Student: The target is NGG1p interacting factor NIF3. What is the site like?

Tutor: It is a mostly helical surface, with a patch of alanines bordered by charged side chains and loops. All the complexes we discuss are modeled, so every binding outcome is a prediction and not a measurement.

Student: Here is the target sequence: MYKLCFYVPESHVEAVKDAVFAAGGGRMGAYDSCCWQALGQGQYRPLEGSQPYLGQAGKLEQVAEWKVEMVVADERIHDAVKALKKAHPYETPAFEVWRLSDMQF

And here is the starting design, an 80-residue minibinder: SNMTRAEAERLLDRALRSPGAIREVVSPGMPALEFRADGLLVYIVAREDGEDIIYTLLIYPEDDPDLILDVFVIRRRKRQ

A model of the two together, with the target as the first chain:
Amino acid sequence: MYKLCFYVPESHVEAVKDAVFAAGGGRMGAYDSCCWQALGQGQYRPLEGSQPYLGQAGKLEQVAEWKVEMVVADERIHDAVKALKKAHPYETPAFEVWRLSDMQF
Amino acid sequence: SNMTRAEAERLLDRALRSPGAIREVVSPGMPALEFRADGLLVYIVAREDGEDIIYTLLIYPEDDPDLILDVFVIRRRKRQ
Repeated sequence: MYKLCFYVPESHVEAVKDAVFAAGGGRMGAYDSCCWQALGQGQYRPLEGSQPYLGQAGKLEQVAEWKVEMVVADERIHDAVKALKKAHPYETPAFEVWRLSDMQF
Repeated sequence: SNMTRAEAERLLDRALRSPGAIREVVSPGMPALEFRADGLLVYIVAREDGEDIIYTLLIYPEDDPDLILDVFVIRRRKRQ
């Protein structure tokens, strides 16, 4: 089991969620479309010599975006990440994947 | 991907108008339409959103269903 987390602008959050859910993300037993999301502010400063798509080298940038989190089964994680990349407006979307503990509680 | 949105919308139109299209659960409890055309395998998941239907197309090579080629999310006005 994996946790998938990605960051997406408001304009595409529902479309990217739909793509990832269709690829098998957010399944929890008898439930589908399971996620949690929060509106936040992303921040970065492009370094000297970078080729930023948005902003300028040395200038701090702040961007409103949604953080979306969901669980993804082992057999679906590669398709879920591919669906995320295909549906995301950015060519190189920000995302993270964590392997979850298999401990029983 | 090489596929355009216009091409994906035409694939969707073909799939929705094809009598006897195979229906298959892509994963347990998730109904999906299976459509095969032009050397492609297309799974179509639909959800309602008010007066619209949101179609999500997962596009695979017909002979390699483990390699996703493209994904489209297409909004259509409800019709029948």

The binder's loop residue Ile68 rests against target Lys82. Does Ile68Asp hurt or help binding?

Tutor: Neither, by prediction, so the parent sequence, our best so far, stays. Asp68 has no lasting contact, but binder Leu69 now meets target Lys82 and binder Asp70 forms a salt bridge with target Lys86, which may compensate.

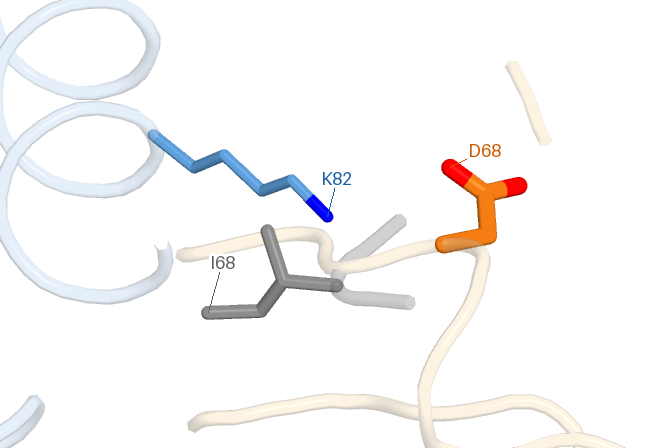
Ile68Asp near target Lys82, with the old side chain gray, the new one orange and the target's residues blue. Only one of the repeated predictions is pictured each time, with dashes for its possible hydrogen bonds; only those that persist from model to model count as bonds in the text.

Student: Binder Arg47, in strand 3, lies against target Asp18 and forms a salt bridge with it. Does the Arg47Lys variant bind more tightly than the parent sequence?

Tutor: No, it is predicted to bind less tightly, and its placement is uncertain. Lysine keeps the charge, so arginine's reach or its broad guanidinium group probably matters.

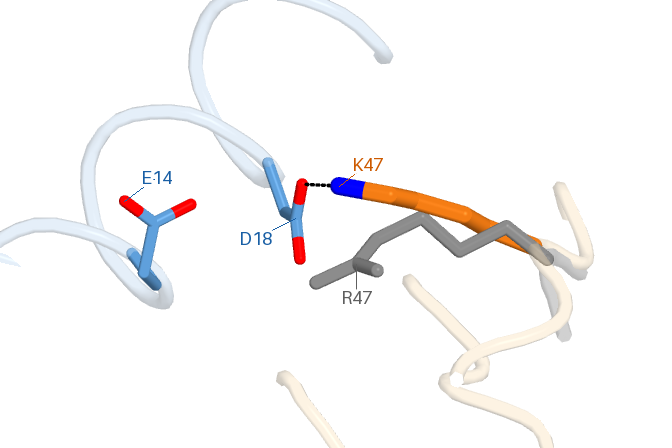
Arg47Lys with target Glu14 and Asp18.

Student: Binder Asp70, in strand 5, only grazes target Lys86. Which way does affinity move with Asp70Ser?

Tutor: Downward, in the prediction. No reliable complex emerges, so the reason is tentative, but serine gives up a negative charge that may attract that lysine.

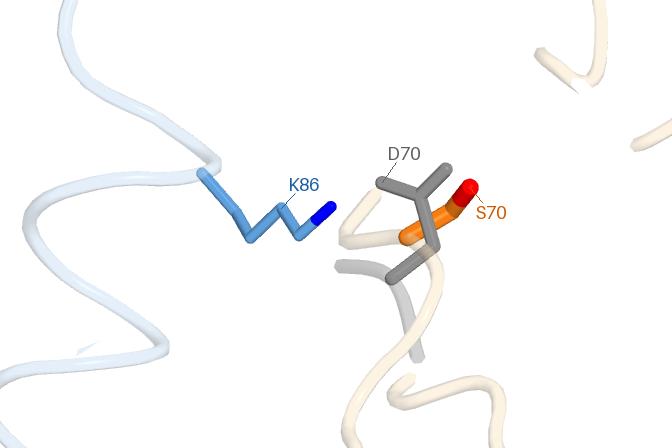
Asp70Ser with target Lys86.

Student: The binder's loop residue Pro28 makes a backbone hydrogen bond to target Arg27, and its Ile54, in strand 4, just brushes target Asp18. What would you expect from Pro28Asn together with Ile54Val?

Tutor: Expect stronger binding, probably. Both mutations enter the parent sequence. Asn28 hydrogen bonds to target Arg76 and the backbone of target Ala22 and Ala23, while nestling against Ala23, Gly24 and Arg76. Val54 still hardly reaches target Asp18, and binder Ile68 gains a backbone hydrogen bond to target Lys82. The amide's bonds offer a plausible explanation, but this variant cannot separate the two mutations.

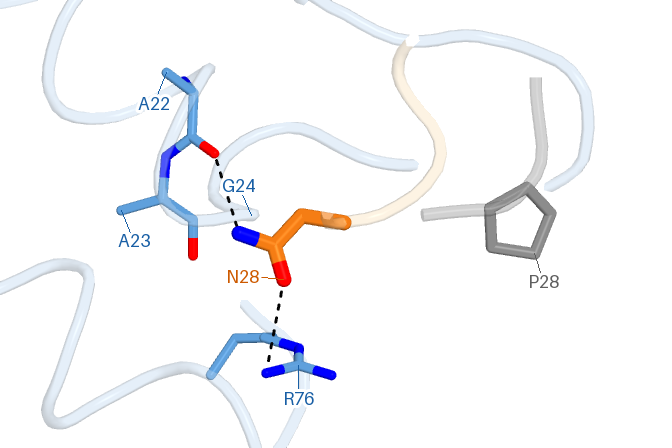
Pro28Asn with target Ala22, Ala23, Gly24 and Arg76, the old binder laid onto the new pose.

Student: Binder Ile68 now touches target Asp79 and Lys82, besides making that backbone bond. Is Ile68Met affinity-enhancing, affinity-reducing or neutral?

Tutor: Affinity-enhancing, as modeled, and it is carried forward. Met68 keeps the same contacts, and binder Val73 gains one with target Ala19. A flexible, unbranched side chain may let the surfaces settle together better.

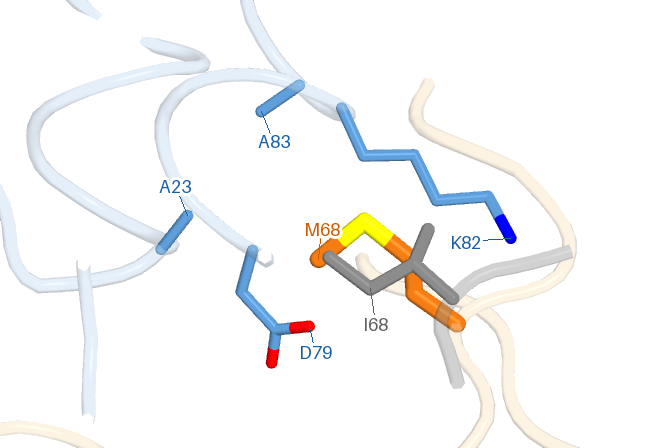
Ile68Met with target Ala23, Asp79, Lys82 and Ala83.

Student: Binder Gly29, in a loop, makes a backbone hydrogen bond to target Arg27. Would you rate Gly29Tyr positive, negative or null for affinity?

Tutor: Strongly negative, by prediction. Tyr29 keeps the bond, lies against target Arg27, Glu75 and Arg76, and hydrogen bonds to Glu75. However, binder Asn28, Met30 and Asp70 lose their packing with target Gly24, Asp32 and Lys86, respectively. Accommodating the ring may disturb the wider fit.

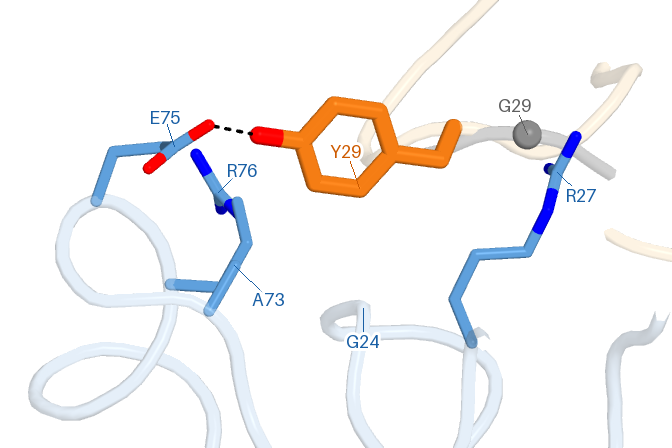
Gly29Tyr with target Gly24, Arg27, Glu75 and Arg76.

Student: In this parent sequence, Asp70 sits against target Lys86. Does Asp70Glu hurt or help?

Tutor: It hurts predicted binding. Glu70 scarcely meets the lysine, binder Met68 loses its backbone bond, and binder Met30 and Val73 come away from target Asp32 and Ala19, respectively. Taken with the serine variant, this suggests that both charge and length matter.

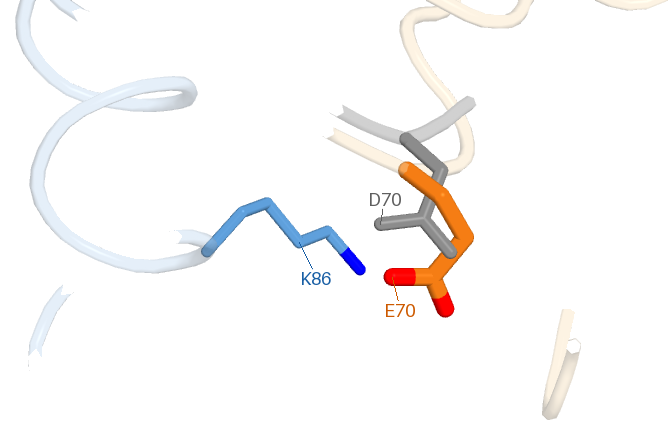
Asp70Glu with target Lys86.

Student: Binder Leu69, in strand 5, has a backbone hydrogen bond to target Lys86. Does the Leu69Gln variant bind more tightly?

Tutor: No, less tightly, as computed. The bond disappears, leaving only a glancing contact. Leucine may help hold the backbone in position for it.

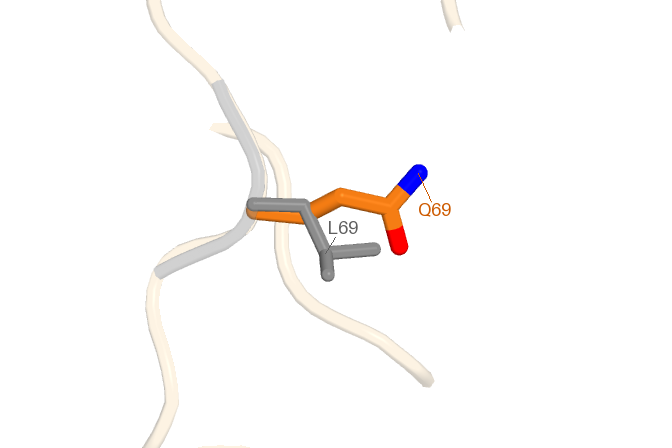
Leu69Gln, with no target residue close enough to be drawn.

Student: Binder Tyr60, in strand 4, hydrogen bonds to target Asp79. Where does affinity go with Tyr60Phe?

Tutor: Predicted affinity goes downward. Phe60 has no persistent contact with the target. The mutation removes only the hydroxyl, so losing its bond to the carboxylate is the likely cost.

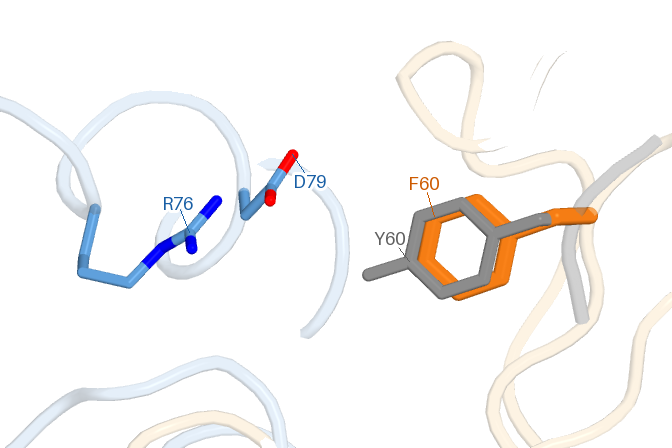
Tyr60Phe with target Arg76 and Asp79.

Student: Binder Met30, in strand 2, leans on target Phe21 and Asp32. What should I expect from Met30Leu?

Tutor: Expect stronger binding, probably, and Leu30 joins the parent sequence. It retains only the contact with target Asp32, so the contacts don't explain the gain.

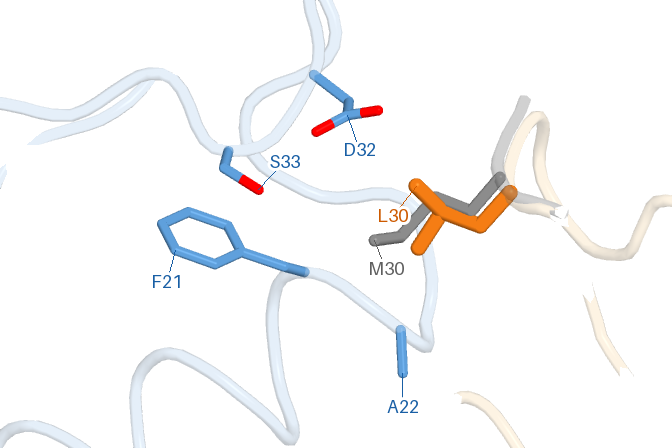
Met30Leu with target Phe21, Ala22, Asp32 and Ser33.

Student: Binder Asn28 now bonds to the target's Ala22 backbone and Arg76, and fits against its Ala23, Gly24 and Arg76. How would you classify Asn28Ser?

Tutor: As affinity-reducing, by prediction. Ser28 keeps only the hydrogen bond to target Arg76. Other contacts shift, including gains at binder Val45, Tyr60 and Leu69, but serine is probably too short to bridge the site as the amide does.

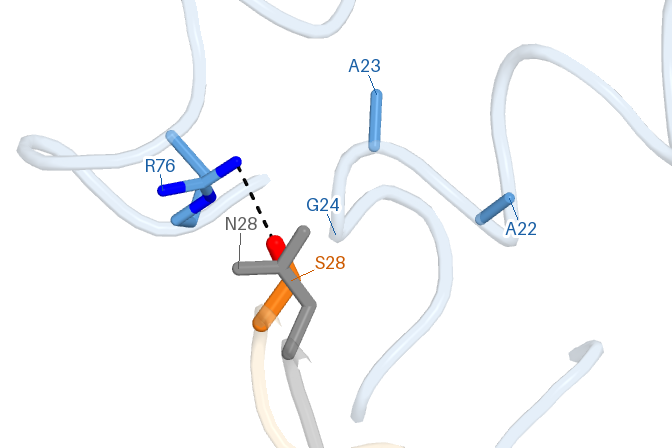
Asn28Ser with target Ala22, Ala23, Gly24 and Arg76.

Student: Binder Thr56, in strand 4, rests on target Ala22. Is Thr56Val positive, negative or null?

Tutor: Negative, most likely, in the model. Val56 touches target Asp18 as well as Ala22, while binder Val73 loses its contact with Asp18. The two side chains are similar in size, so threonine's hydroxyl may better suit this edge of the patch, beside a charge.

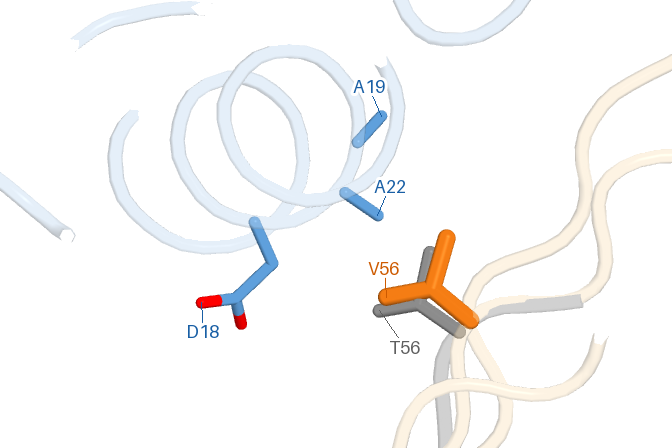
Thr56Val with target Asp18, Ala19 and Ala22.

Student: Binder Leu58, on the same strand, also covers target Ala22. Does Leu58Tyr hurt or help?

Tutor: It is predicted to hurt greatly, and the binder cannot be placed with confidence. A large ring probably has too little room against the helix.

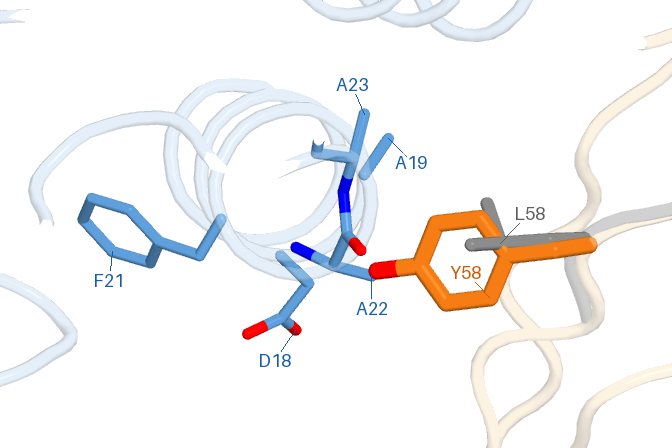
Leu58Tyr laid onto the parent's pose, with target Asp18, Ala19, Phe21, Ala22 and Ala23.

Student: Suppose we combine Gly29Glu and Leu58Val, changing the residues that bond to target Arg27 and cover target Ala22. Does that variant bind more tightly?

Tutor: No, far less tightly, by prediction, with no trustworthy arrangement to inspect. Glutamate might strain the loop, and valine might fall short of the alanine, but either mutation or both could be responsible.

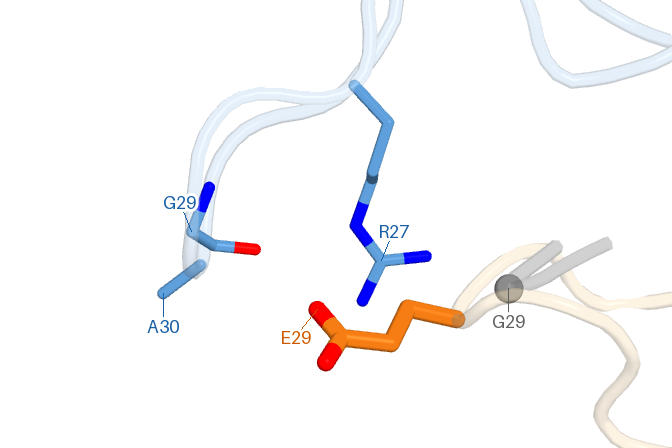
Binder Gly29Glu laid onto the parent's pose, with the target's Arg27, Gly29 and Ala30.

Student: Binder Ser27, in strand 1, makes no consistent contact with the target. Which way does affinity move with Ser27His?

Tutor: Upward, as computed, and this becomes the parent sequence. His27 only skims target Ala22, while binder Asp70 gains a salt bridge with target Lys86. The benefit may be indirect, through how the binder sits.

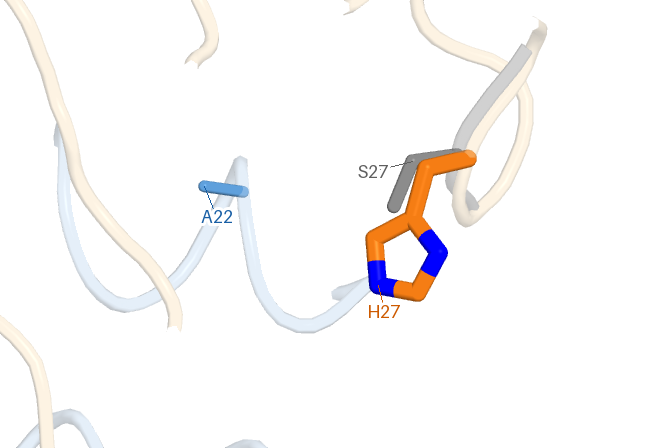
Ser27His with target Ala22.

Student: Binder Met68 now lies against target Asp79, Lys82 and Ala83, with its backbone bond to Lys82. What would you expect from Met68Leu?

Tutor: Expect roughly unchanged binding, so Met68 stays. Leu68 preserves all of that except the contact with target Ala83. Both side chains are hydrophobic and lack isoleucine's branch next to the backbone, which may be why either suits.

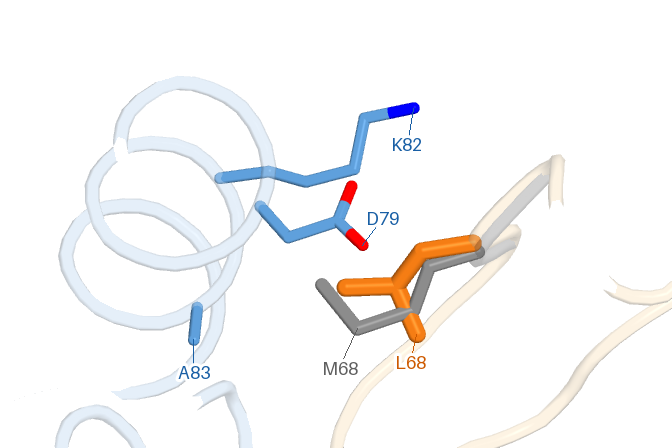
Met68Leu with target Asp79, Lys82 and Ala83.

Student: Binder Asn28 still links the target's stretch from Ala22 to Gly24 with its Arg76. Is Asn28Gly enhancing, reducing or neutral?

Tutor: It is predicted to be affinity-reducing. Gly28 makes only faint contact with target Gly24 and Arg76, the hydrogen bonds at this position vanish, and binder Asp70 loses its salt bridge. As with serine, the missing amide is the likely cause.

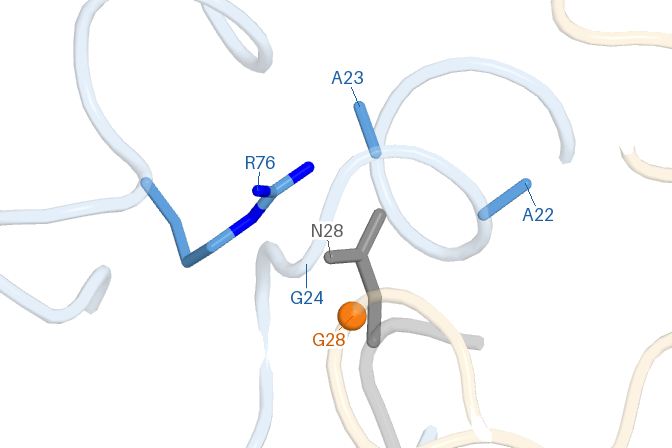
Asn28Gly with target Ala22, Ala23, Gly24 and Arg76.

Student: Binder Gly29 still has its backbone bond to target Arg27. How would you rate Gly29Trp?

Tutor: Negative for predicted affinity. Trp29 keeps the bond and spreads over target Gly24, Arg27, Glu75 and Arg76. Yet binder Met68 leaves target Ala83 and binder Asp70 loses its salt bridge, so the added packing seems to cost contacts farther away.

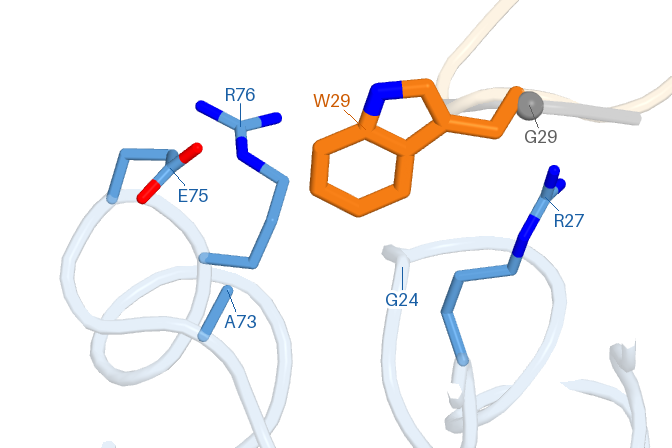
Gly29Trp with target Gly24, Arg27, Glu75 and Arg76.

Student: With that same glycine bonded to target Arg27, does Gly29Tyr hurt or help in the present parent sequence?

Tutor: It hurts modeled binding severely. Tyr29 retains the bond and lies against target Arg27, but binder Asp70 again loses its salt bridge. The larger tryptophan does less harm, so size alone is no explanation. The loop may depend on glycine's backbone freedom.

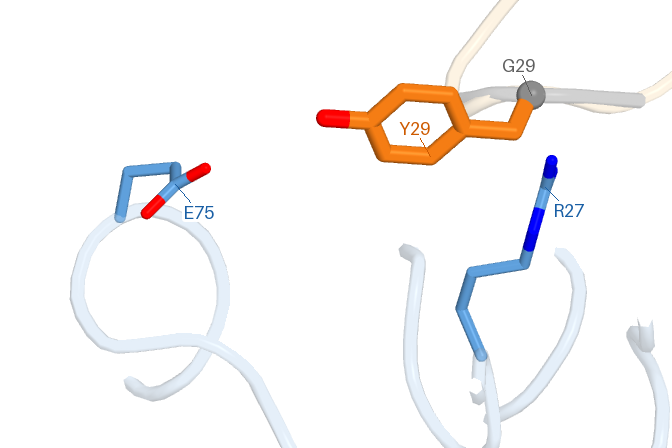
Gly29Tyr with target Arg27 and Glu75.

Student: Which design comes out best overall?

Tutor: The one carrying Ser27His, Pro28Asn, Met30Leu, Ile54Val and Ile68Met. Its interface is modeled confidently, and its predicted binding is far better than the starting design's.

Its sequence is: SNMTRAEAERLLDRALRSPGAIREVVHNGLPALEFRADGLLVYIVAREDGEDIVYTLLIYPEDDPDLMLDVFVIRRRKRQ

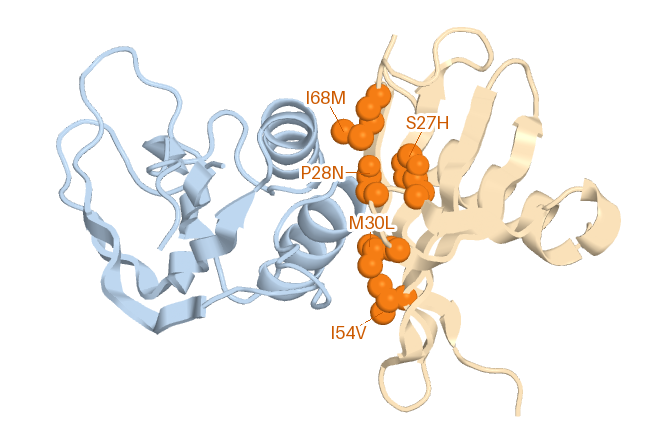
The whole final complex, with the target pale blue, the binder pale orange and the side chains that differ from the start as orange spheres.

Student: So what does this target want from a binder?

Tutor: The predictions favor modest side chains over the alanine patch: binder Thr56 and Leu58 on target Ala22, and binder Val71 and Val73 across target Ala15, Ala19 and Ala83, though those valines are never varied here.

Around the patch, they favor closely matched polar groups. Binder Asn28 bridges the target's backbone and Arg76, binder Arg47 pairs with target Asp18, and binder Asp70 with target Lys86. Binder Tyr60 is preferred with its hydroxyl, although its bond to target Asp79 appears only in some models.

Elsewhere on the binder, they favor glycine at 29, methionine or leucine at 68, leucine at 30 and 69, and histidine at 27. They argue against aromatic rings at 29, tyrosine at 58 and smaller residues at 28. Even mild swaps at 47, 56, 60 and 70 lower predicted affinity, so a similar side chain, or one that touches more of the target, is no guarantee of a good fit.